# Fitting an antibody to a charged helical surface

How can a binder cover exposed hydrophobic side chains when charged ones lie right beside them? Burying nonpolar surface usually pays, but taking water from a carboxylate costs energy unless a new partner replaces it. That was the problem on the helices of a tetratricopeptide repeat protein from Microbacterium, and our binder was an antibody Fv. Every structure and binding effect here was predicted by computation, and none was measured.

Target sequence: MTANIGTPQQKVKFQRAHMLVERKAYDKAEVLFREIVEIDPKSMIGCQASVSYGELLTFTDPDAAQAVLEAAVENMEAYPNEEVLDWDRERAAQLLAALAEA

Starting antibody: VH: EVQLVESGGGLVQPGRSLTLSCGASGFTFKNTAMHWVRQAPGKGLEWVSGISNSGRPLGYADSVKGRFIISRDNAKNSLYLHMRSLTAEDTALYYCAKSEFPFLLIKNGFDYWGQGTLVTVSS VL: QSVLTQPPSVSAAPGQKVAISCSGSTSNVGFSRFSWYQQFPGTAPKLLLYDNDQRASGIPDRFSGSKSGTSATLGITGLQTGDEAVYFCSTLDFFIYKWLFGGGTKLTVL

In silico complex, binder last:
Amino acid sequence: MTANIGTPQQKVKFQRAHMLVERKAYDKAEVLFREIVEIDPKSMIGCQASVSYGELLTFTDPDAAQAVLEAAVENMEAYPNEEVLDWDRERAAQLLAALAEA
Amino acid sequence: EVQLVESGGGLVQPGRSLTLSCGASGFTFKNTAMHWVRQAPGKGLEWVSGISNSGRPLGYADSVKGRFIISRDNAKNSLYLHMRSLTAEDTALYYCAKSEFPFLLIKNGFDYWGQGTLVTVSS
Amino acid sequence: QSVLTQPPSVSAAPGQKVAISCSGSTSNVGFSRFSWYQQFPGTAPKLLLYDNDQRASGIPDRFSGSKSGTSATLGITGLQTGDEAVYFCSTLDFFIYKWLFGGGTKLTVL
Repeated sequence: MTANIGTPQQKVKFQRAHMLVERKAYDKAEVLFREIVEIDPKSMIGCQASVSYGELLTFTDPDAAQAVLEAAVENMEAYPNEEVLDWDRERAAQLLAALAEA
Repeated sequence: EVQLVESGGGLVQPGRSLTLSCGASGFTFKNTAMHWVRQAPGKGLEWVSGISNSGRPLGYADSVKGRFIISRDNAKNSLYLHMRSLTAEDTALYYCAKSEFPFLLIKNGFDYWGQGTLVTVSS
Repeated sequence: QSVLTQPPSVSAAPGQKVAISCSGSTSNVGFSRFSWYQQFPGTAPKLLLYDNDQRASGIPDRFSGSKSGTSATLGITGLQTGDEAVYFCSTLDFFIYKWLFGGGTKLTVL
């Protein structure tokens, strides 16, 4: 049984989004993360992109951020043994906790 | 001031177990990620493992996976490394280090380190 | 699986400048941000730079950093004898969330 990593299209967009984040082009990175999620939110890359999209949304649309992060947490349950997602799980949990305090 | 103090090192035989501790003060321990980094004598640095603010392990180096377990007790401001099935390759000075949790937009390094505790694995 | 490669040693005279390279072995490193550490003999490492080019508190501006693709560079100008130490690069591989360290570069100030 193989994990659903994501499509080549999602991988290319994910790499581009992270290059944009490094250059602090957050508006453009957000667009790419949203597009990755729209392709397949349930792939591993889709889950990672959902958490990154949700993090960016916390600054502009907290209700949308909460919805995106909750969906990502649920979707990551399909990959309980994938260590690569432990970072995304913790990131999502901390962001959701912060949103709940607001 | 920030202080990280490691303890629990010593001489152990191959195949044995050892638990390292790191006591923290001078900052809000529960708000930081914590790490173990080791340095074999005369060698470079190797990241061993990290743990989130809330106690979720964030990975292990391949060389220790399945043998080492990281944990923390936020009520005691303490970080632990439980080491089993030790070999000579685990001989090193073990450092405790802290970082902010690295969200996508926050990318800090290991901003404070302890002085280390020496583990020697020898027959 | 990624490896960070640094030259084992560099040297220059007081007042001169040096650059210490750190090269990543895979493209995954190209999407991550670097930190740099200074270690004097018998002491713990000390954070010099994070986020590729941001100086830690108290680090003078003669220490600088840059990144290009999968490689990072630590620059030191106005070298002093007190800069003689081992310098390590580090990065979080963002795709697997494991920290990597370079092998270290011993700086000798002649």

Numbering runs sequentially along each chain, without an antibody numbering scheme. I will label antibody residues heavy or light; all others belong to the target. A script chose each candidate's mutations and applied them to the best design so far, the template.

## The Glu90 edge and the surroundings of Trp87

The first candidate changed heavy Arg56 to Ala and light Phe95 to Ile. The arginine, in CDR-H2, had formed a salt bridge with Glu90, and the phenylalanine, in CDR-L3, had rested against Phe14. When binding was examined, the prediction was a large loss relative to the template. No reliable bound arrangement emerged, and losing either the charge pair or the aromatic contact could have been responsible.

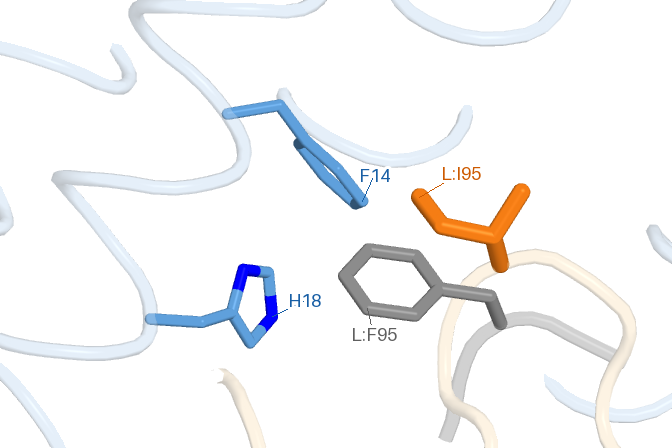
Light Phe95 to Ile near Phe14 and His18, with the old side chain gray, the new one orange and target residues blue. Throughout, dashed lines are the polar contacts of just the one model drawn; the discussion ignores those that don't recur across predictions.

Next came light Leu92 to Glu and light Ile96 to Thr, at CDR-L3 positions that had grazed Trp87 and Val84, respectively. Swapping these in was predicted to leave a much weaker binder. The antibody could not be placed confidently. Perhaps polar groups were costly beside that nonpolar patch, however faint the original contacts.

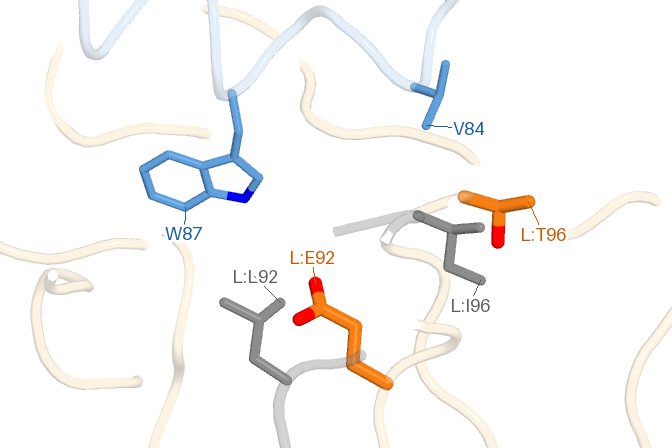
Light Ile96 to Thr and light Leu92 to Glu, with Val84 and Trp87.

The third candidate combined heavy Ser54 to Lys, heavy Arg56 to His, light Asp51 to Glu and light Phe94 to Gln. Both heavy residues had bonded to Glu90; the aspartate had skimmed Lys24, and the phenylalanine had leaned on His18. Per the model, these mutations sharply lowered affinity. The new contacts were uncertain, but replacing Glu90's hydroxyl and guanidinium partners was a plausible cause.

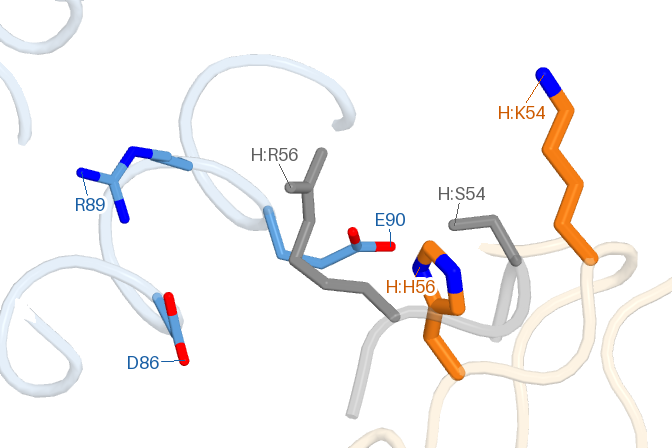
Heavy Arg56 to His and heavy Ser54 to Lys, with Asp86, Arg89 and Glu90.

Further along CDR-H2 came heavy Pro57 to Lys and heavy Leu58 to Asn. The proline had brushed Asp86, and the leucine had lain against Trp87. All told, this candidate was predicted to bind far more weakly. It gave no dependable structure; it may have lost both proline's stiffness and leucine's cover for the indole ring.

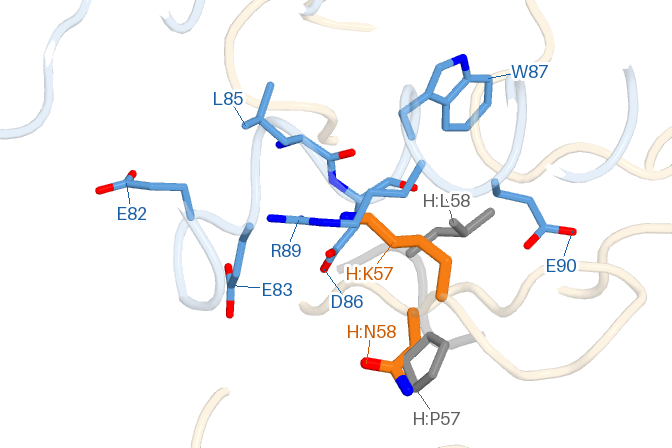
Heavy Pro57 to Lys and heavy Leu58 to Asn, overlaid on the template's pose near Asp86 and Trp87.

## CDR-H3 and the neighbouring light-chain loops

In CDR-H3, the fifth candidate changed heavy Pro102 to Ser and heavy Phe103 to Gln. The proline had met Trp87 through packing and a backbone hydrogen bond, while the ring had touched Glu55, Arg91, Gln94 and Leu95. The computed result for binding was a large loss. With the complex unresolved, I can only suggest that a looser, more polar loop fitted poorly.

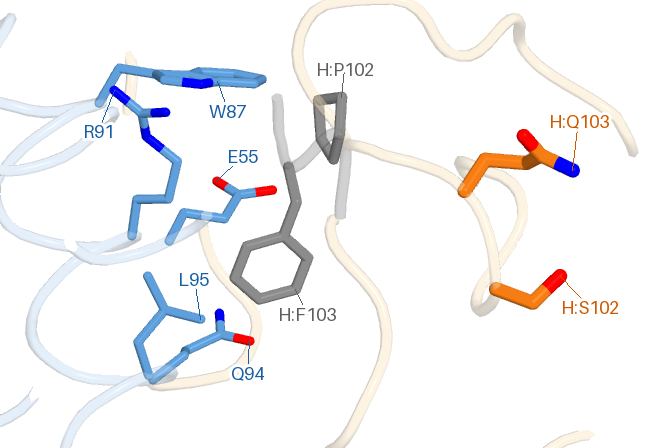
Heavy Phe103 to Gln and heavy Pro102 to Ser, overlaid on the template's pose near Glu55, Trp87 and Arg91.

The sixth paired heavy Phe29 to Asp, at a CDR-H1 position without lasting target contact, with light Phe95 to Tyr, whose original ring lay against Phe14. These swaps were predicted to make a stronger binder, which became the template. The tyrosine only grazed Val84, while heavy Arg56 gained packing against Arg89. The interface may have resettled, but the contacts did not reveal which mutation helped.

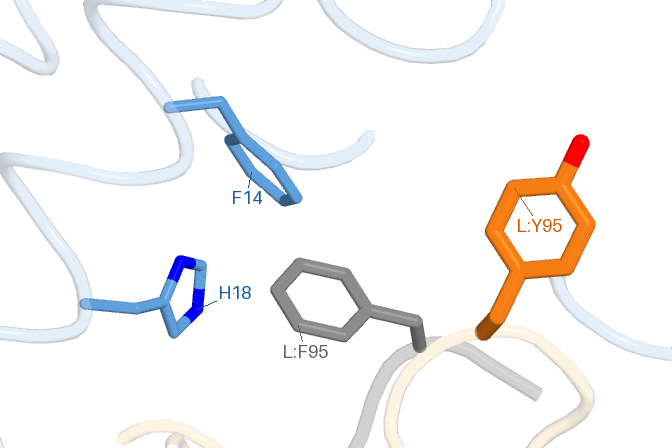
Light Phe95 to Tyr, with Phe14 and His18.

Then came heavy Phe103 to Trp and, in CDR-L1, light Phe31 to Leu. In this template the heavy ring touched Glu55, and the light ring covered Gln15, His18 and Met19. According to the model, the pair lowered affinity. Tryptophan additionally reached Arg91, Gln94 and Leu95, and light Tyr97 gained a backbone hydrogen bond to Trp87, while leucine lost Met19. These contacts did not readily explain the decline.

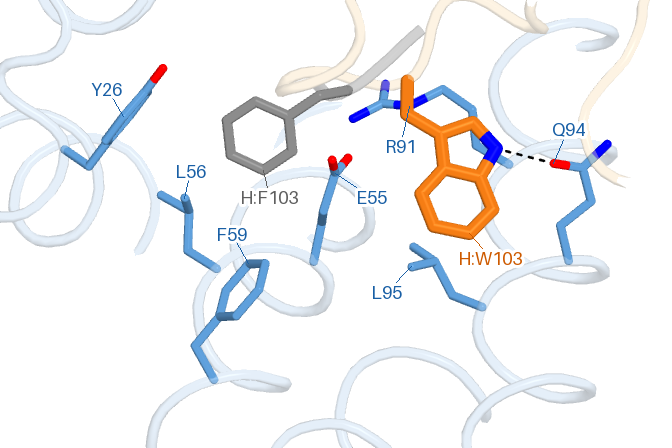
Heavy Phe103 to Trp, with Glu55, Arg91, Gln94 and Leu95.

The eighth candidate carried heavy Ser54 to Lys, heavy Arg56 to Asn, heavy Gly59 to Asn and heavy Phe101 to Gln. Serine and arginine had held Glu90, glycine had skimmed Glu83, and phenylalanine had spanned Trp87, Glu90, Arg91 and Gln94. Altogether, modelled binding was far weaker. No trustworthy placement was found, possibly because polar bonding and packing around Glu90 were disturbed together.

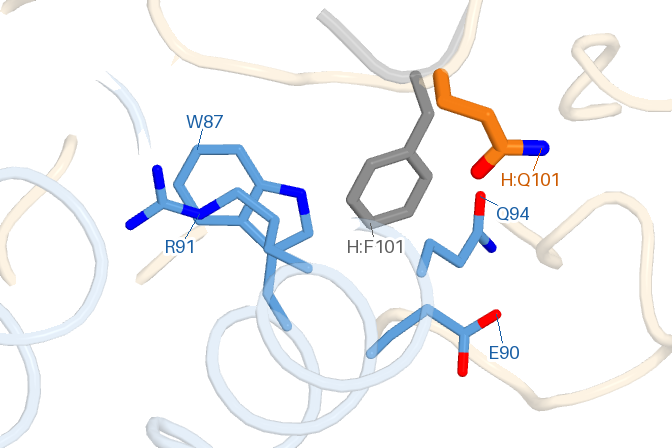
Heavy Phe101 to Gln, with Trp87, Glu90, Arg91 and Gln94.

The ninth changed that same ring, heavy Phe101 to Ser, alongside heavy Leu105 to Tyr, light Arg33 to Val and light Trp99 to Val. The arginine had bonded to Val21's backbone and touched Glu22; the leucine and tryptophan had no persistent contacts in this template. Examined for binding, the candidate showed a large predicted loss. Its geometry was uncertain, though serine seemed too small to replace the ring.

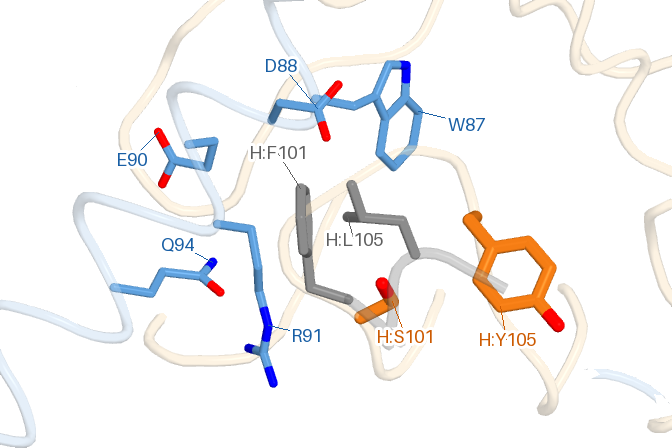
Heavy Leu105 to Tyr and heavy Phe101 to Ser, overlaid on the template's pose with Trp87, Glu90 and Arg91.

The tenth combined heavy Leu104 to Ile, light Phe31 to Ser, light Arg33 to Pro and light Tyr97 to Arg. Leucine had touched Val21, Ser52 and Leu56, with a backbone hydrogen bond to Glu55. Phenylalanine had covered Gln15, His18 and Met19, arginine had engaged Val21 and Glu22, and tyrosine had rested on Val84 and Trp87. Making these swaps yielded a stronger predicted binder, and all were carried forward.

Light Arg97 kept the tyrosine's packing partners and added a salt bridge to Asp88. Heavy Ile104 touched Ser52, Glu55 and Leu56, light Ser31 retained His18, and light Pro33 brushed Glu22. Elsewhere, light Thr26 gained a hydrogen bond to Gln15. The new charge pair was an attractive explanation, although no candidate isolated it.

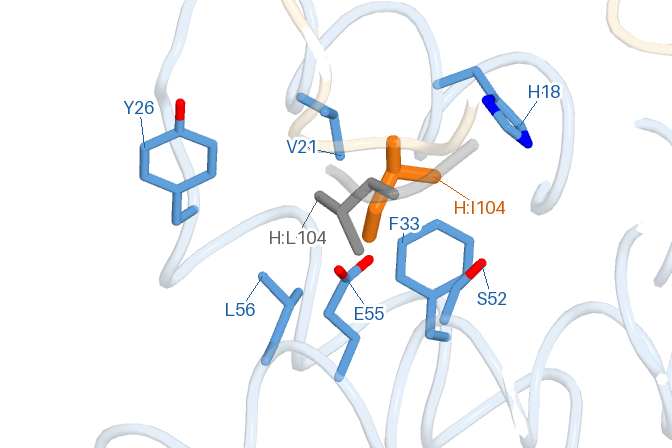
Heavy Leu104 to Ile, with Val21, Phe33, Ser52, Glu55 and Leu56.

## The Arg91 face and the Gln15 rim

The next candidate brought heavy Ser52 to Gly, heavy Phe103 to Val, light Thr26 to Phe and light Tyr95 to Arg. Serine, threonine and tyrosine had hydrogen-bonded to Glu90, Gln15 and the Lys11 backbone, respectively; phenylalanine had touched Val51, Asp88 and Arg91. Per the model, affinity fell steeply. Valine met Glu55 and Arg91, but those hydrogen bonds vanished, and heavy Arg56 sat close to the like charge of Arg89. These costs probably outweighed new backbone bonds to Glu90.

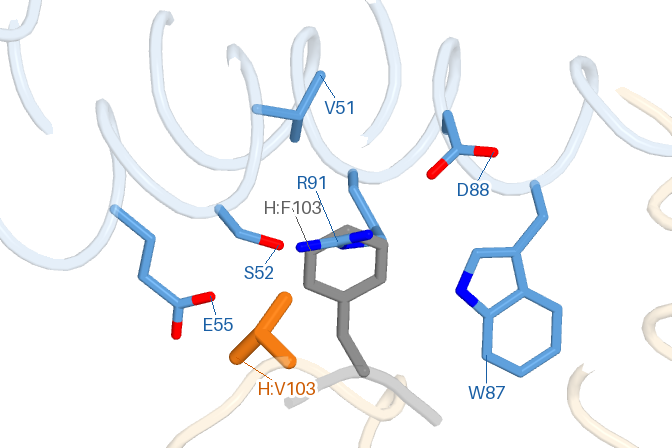
Heavy Phe103 to Val, with Val51, Glu55, Asp88 and Arg91.

The twelfth tried heavy Phe101 to Leu, heavy Phe103 to Ser, light Thr26 to Tyr and light Ser32 to Asn. Both rings had packed around Arg91, threonine had bonded to Gln15, and serine had grazed Glu22. All told, predicted binding was about the same, so the template stayed. Heavy Leu101 retained Glu90 and Gln94, while heavy Ser103 touched Arg91 and hydrogen-bonded to Glu55. New polar contacts, including heavy Asn31 with Gln94, may have offset the lost ring packing and Gln15 bond.

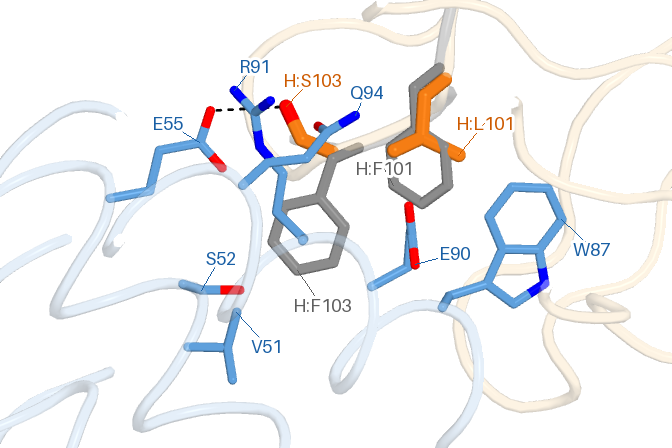
Heavy Phe103 to Ser and heavy Phe101 to Leu, with Glu55, Trp87, Arg91 and Gln94.

## The Leu56 patch and the helix bearing His18

The thirteenth candidate changed heavy Leu105 to Ser, light Ser31 to Asn and light Asp51 to Trp. Leucine had nestled against Tyr26, Glu55, Leu56 and Phe59, serine had touched His18, and aspartate had paired with Lys24. The binding calculation returned a large loss. No clear complex formed in the model; removing hydrophobic cover and a salt bridge could both have contributed.

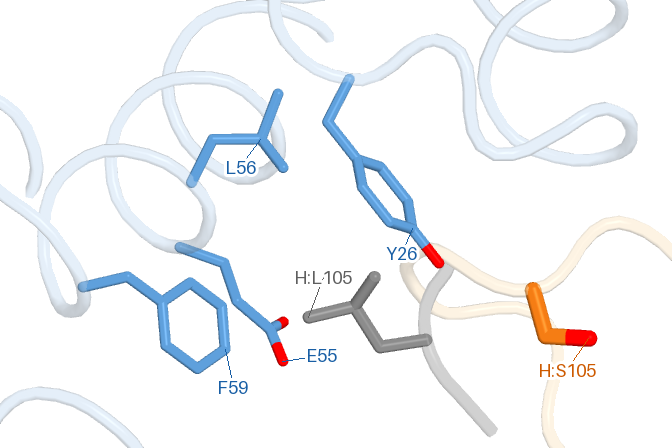
Heavy Leu105 to Ser, with Tyr26, Glu55, Leu56 and Phe59.

Next were heavy Phe101 to Asp, heavy Ile104 to Asn and light Thr26 to Ser. The ring had lain across Trp87 and Glu90, isoleucine against Ser52, Glu55 and Leu56, and threonine had bonded to Gln15. These replacements were expected to leave a far weaker binder. Its position was unresolved, but an acid beside Glu90 and an amide against Leu56 both looked unfavorable.

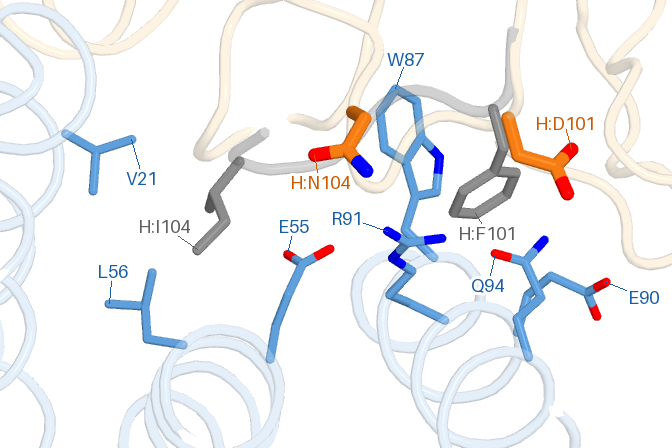
Heavy Ile104 to Asn and heavy Phe101 to Asp, overlaid on the template's pose near Leu56, Trp87 and Glu90.

The fifteenth combined heavy Ile104 to His, light Asp51 to Gln and light Tyr95 to Gln. The originals had supplied packing around Leu56, the Lys24 salt bridge and the bond to Lys11's backbone. By the model's estimate, affinity dropped greatly. New contacts could not be assigned, though a flat, polar imidazole may have suited the patch less than an aliphatic chain.

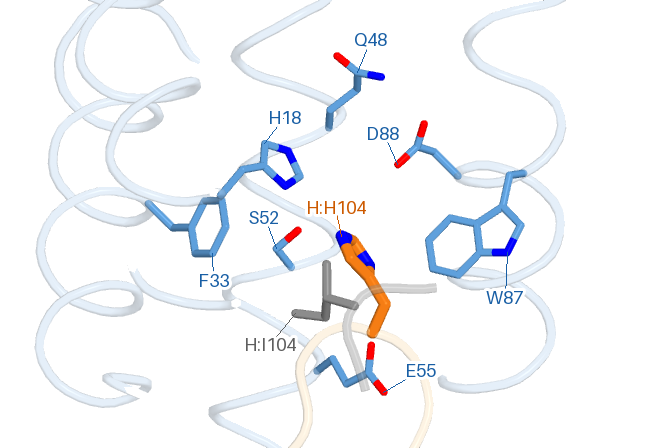
Heavy Ile104 to His, with His18, Phe33, Ser52 and Glu55.

The sixteenth carried heavy Asn31 to Tyr, light Ser31 to Lys, light Leu92 to Ile and light Tyr95 to Met. In order, these had brushed Arg91 and Gln94, touched His18, rested on Trp87 and bonded to Lys11's backbone. Overall, the candidate was predicted to bind much more weakly. Every new side chain found packing, with methionine against Lys11, Phe14 and Gln15. However, the Lys11 bond disappeared, light Thr26 lost its Gln15 bond, and light Phe94 left Phe14 and Gln15, suggesting a disrupted rim.

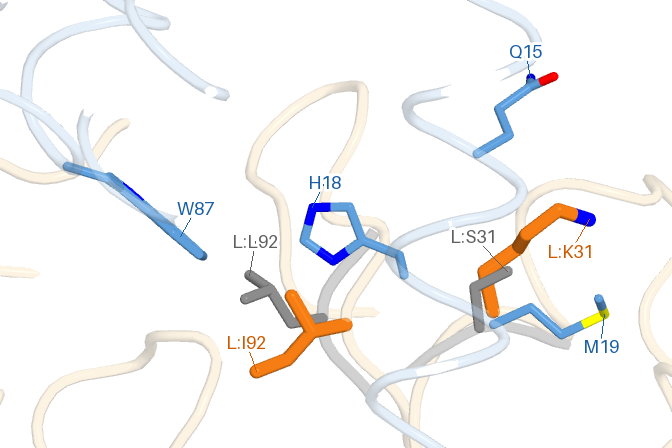
Light Ser31 to Lys and light Leu92 to Ile, with Gln15, His18, Met19 and Trp87.

Another candidate joined heavy Phe103 to Lys with two reversions, heavy Ile104 to Leu and light Ser31 to Phe. The outgoing ring had touched Val51, Asp88 and Arg91, isoleucine had met Ser52, Glu55 and Leu56, and serine had contacted His18. When binding was examined, the prediction was a gain, making this the template.

Leucine added Val21, Phe33 and a backbone hydrogen bond to Glu55. Light Phe31 covered Gln15 and Met19, and light Tyr95 hydrogen-bonded to Gln15. Lysine simply lay against Arg91, without a salt bridge. Broader packing may have helped, but the three contributions could not be separated.

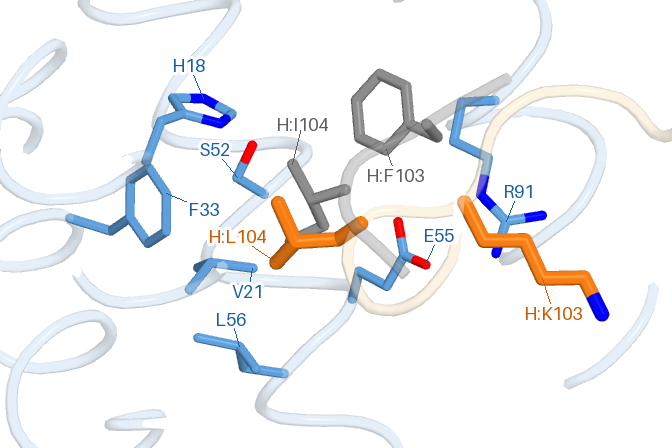
Heavy Ile104 to Leu and heavy Phe103 to Lys, with Val21, Phe33, Glu55 and Arg91.

## The whole interface

That candidate was the best overall, with a confidently modelled interface and far better predicted binding than the start. It retained heavy Phe29 to Asp, heavy Phe103 to Lys, light Arg33 to Pro, light Phe95 to Tyr and light Tyr97 to Arg.

Final antibody: VH: EVQLVESGGGLVQPGRSLTLSCGASGFTDKNTAMHWVRQAPGKGLEWVSGISNSGRPLGYADSVKGRFIISRDNAKNSLYLHMRSLTAEDTALYYCAKSEFPKLLIKNGFDYWGQGTLVTVSS VL: QSVLTQPPSVSAAPGQKVAISCSGSTSNVGFSPFSWYQQFPGTAPKLLLYDNDQRASGIPDRFSGSKSGTSATLGITGLQTGDEAVYFCSTLDFYIRKWLFGGGTKLTVL

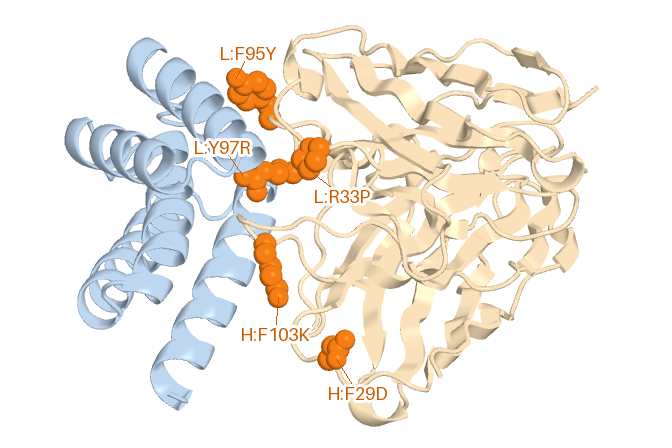
The final complex, with the target pale blue, the binder pale orange and side chains differing from the start as orange spheres.

So what did this target want? Mutations always came in groups, so each preference is an inference. The predictions favored hydrophobic anchors in CDR-H3: phenylalanine, or possibly leucine, at heavy 101, leucine or isoleucine at heavy 104, and leucine at heavy 105. Around Trp87, they favored keeping heavy Leu58 and heavy Pro102. Nearby acids were best given partners, with heavy Ser52, heavy Ser54 and heavy Arg56 surrounding Glu90, and light Arg97 reaching Asp88. Near Phe14 and Gln15, aromatics at light 94 and light 95 fared best, while heavy 103 and light 31 accepted quite different side chains in some combinations.

The predictions argued against making the anchors polar, removing Glu90's partners, or trading rim hydrogen bonds for packing alone. They favored a binder that covered the nonpolar patches while satisfying the charges beside them.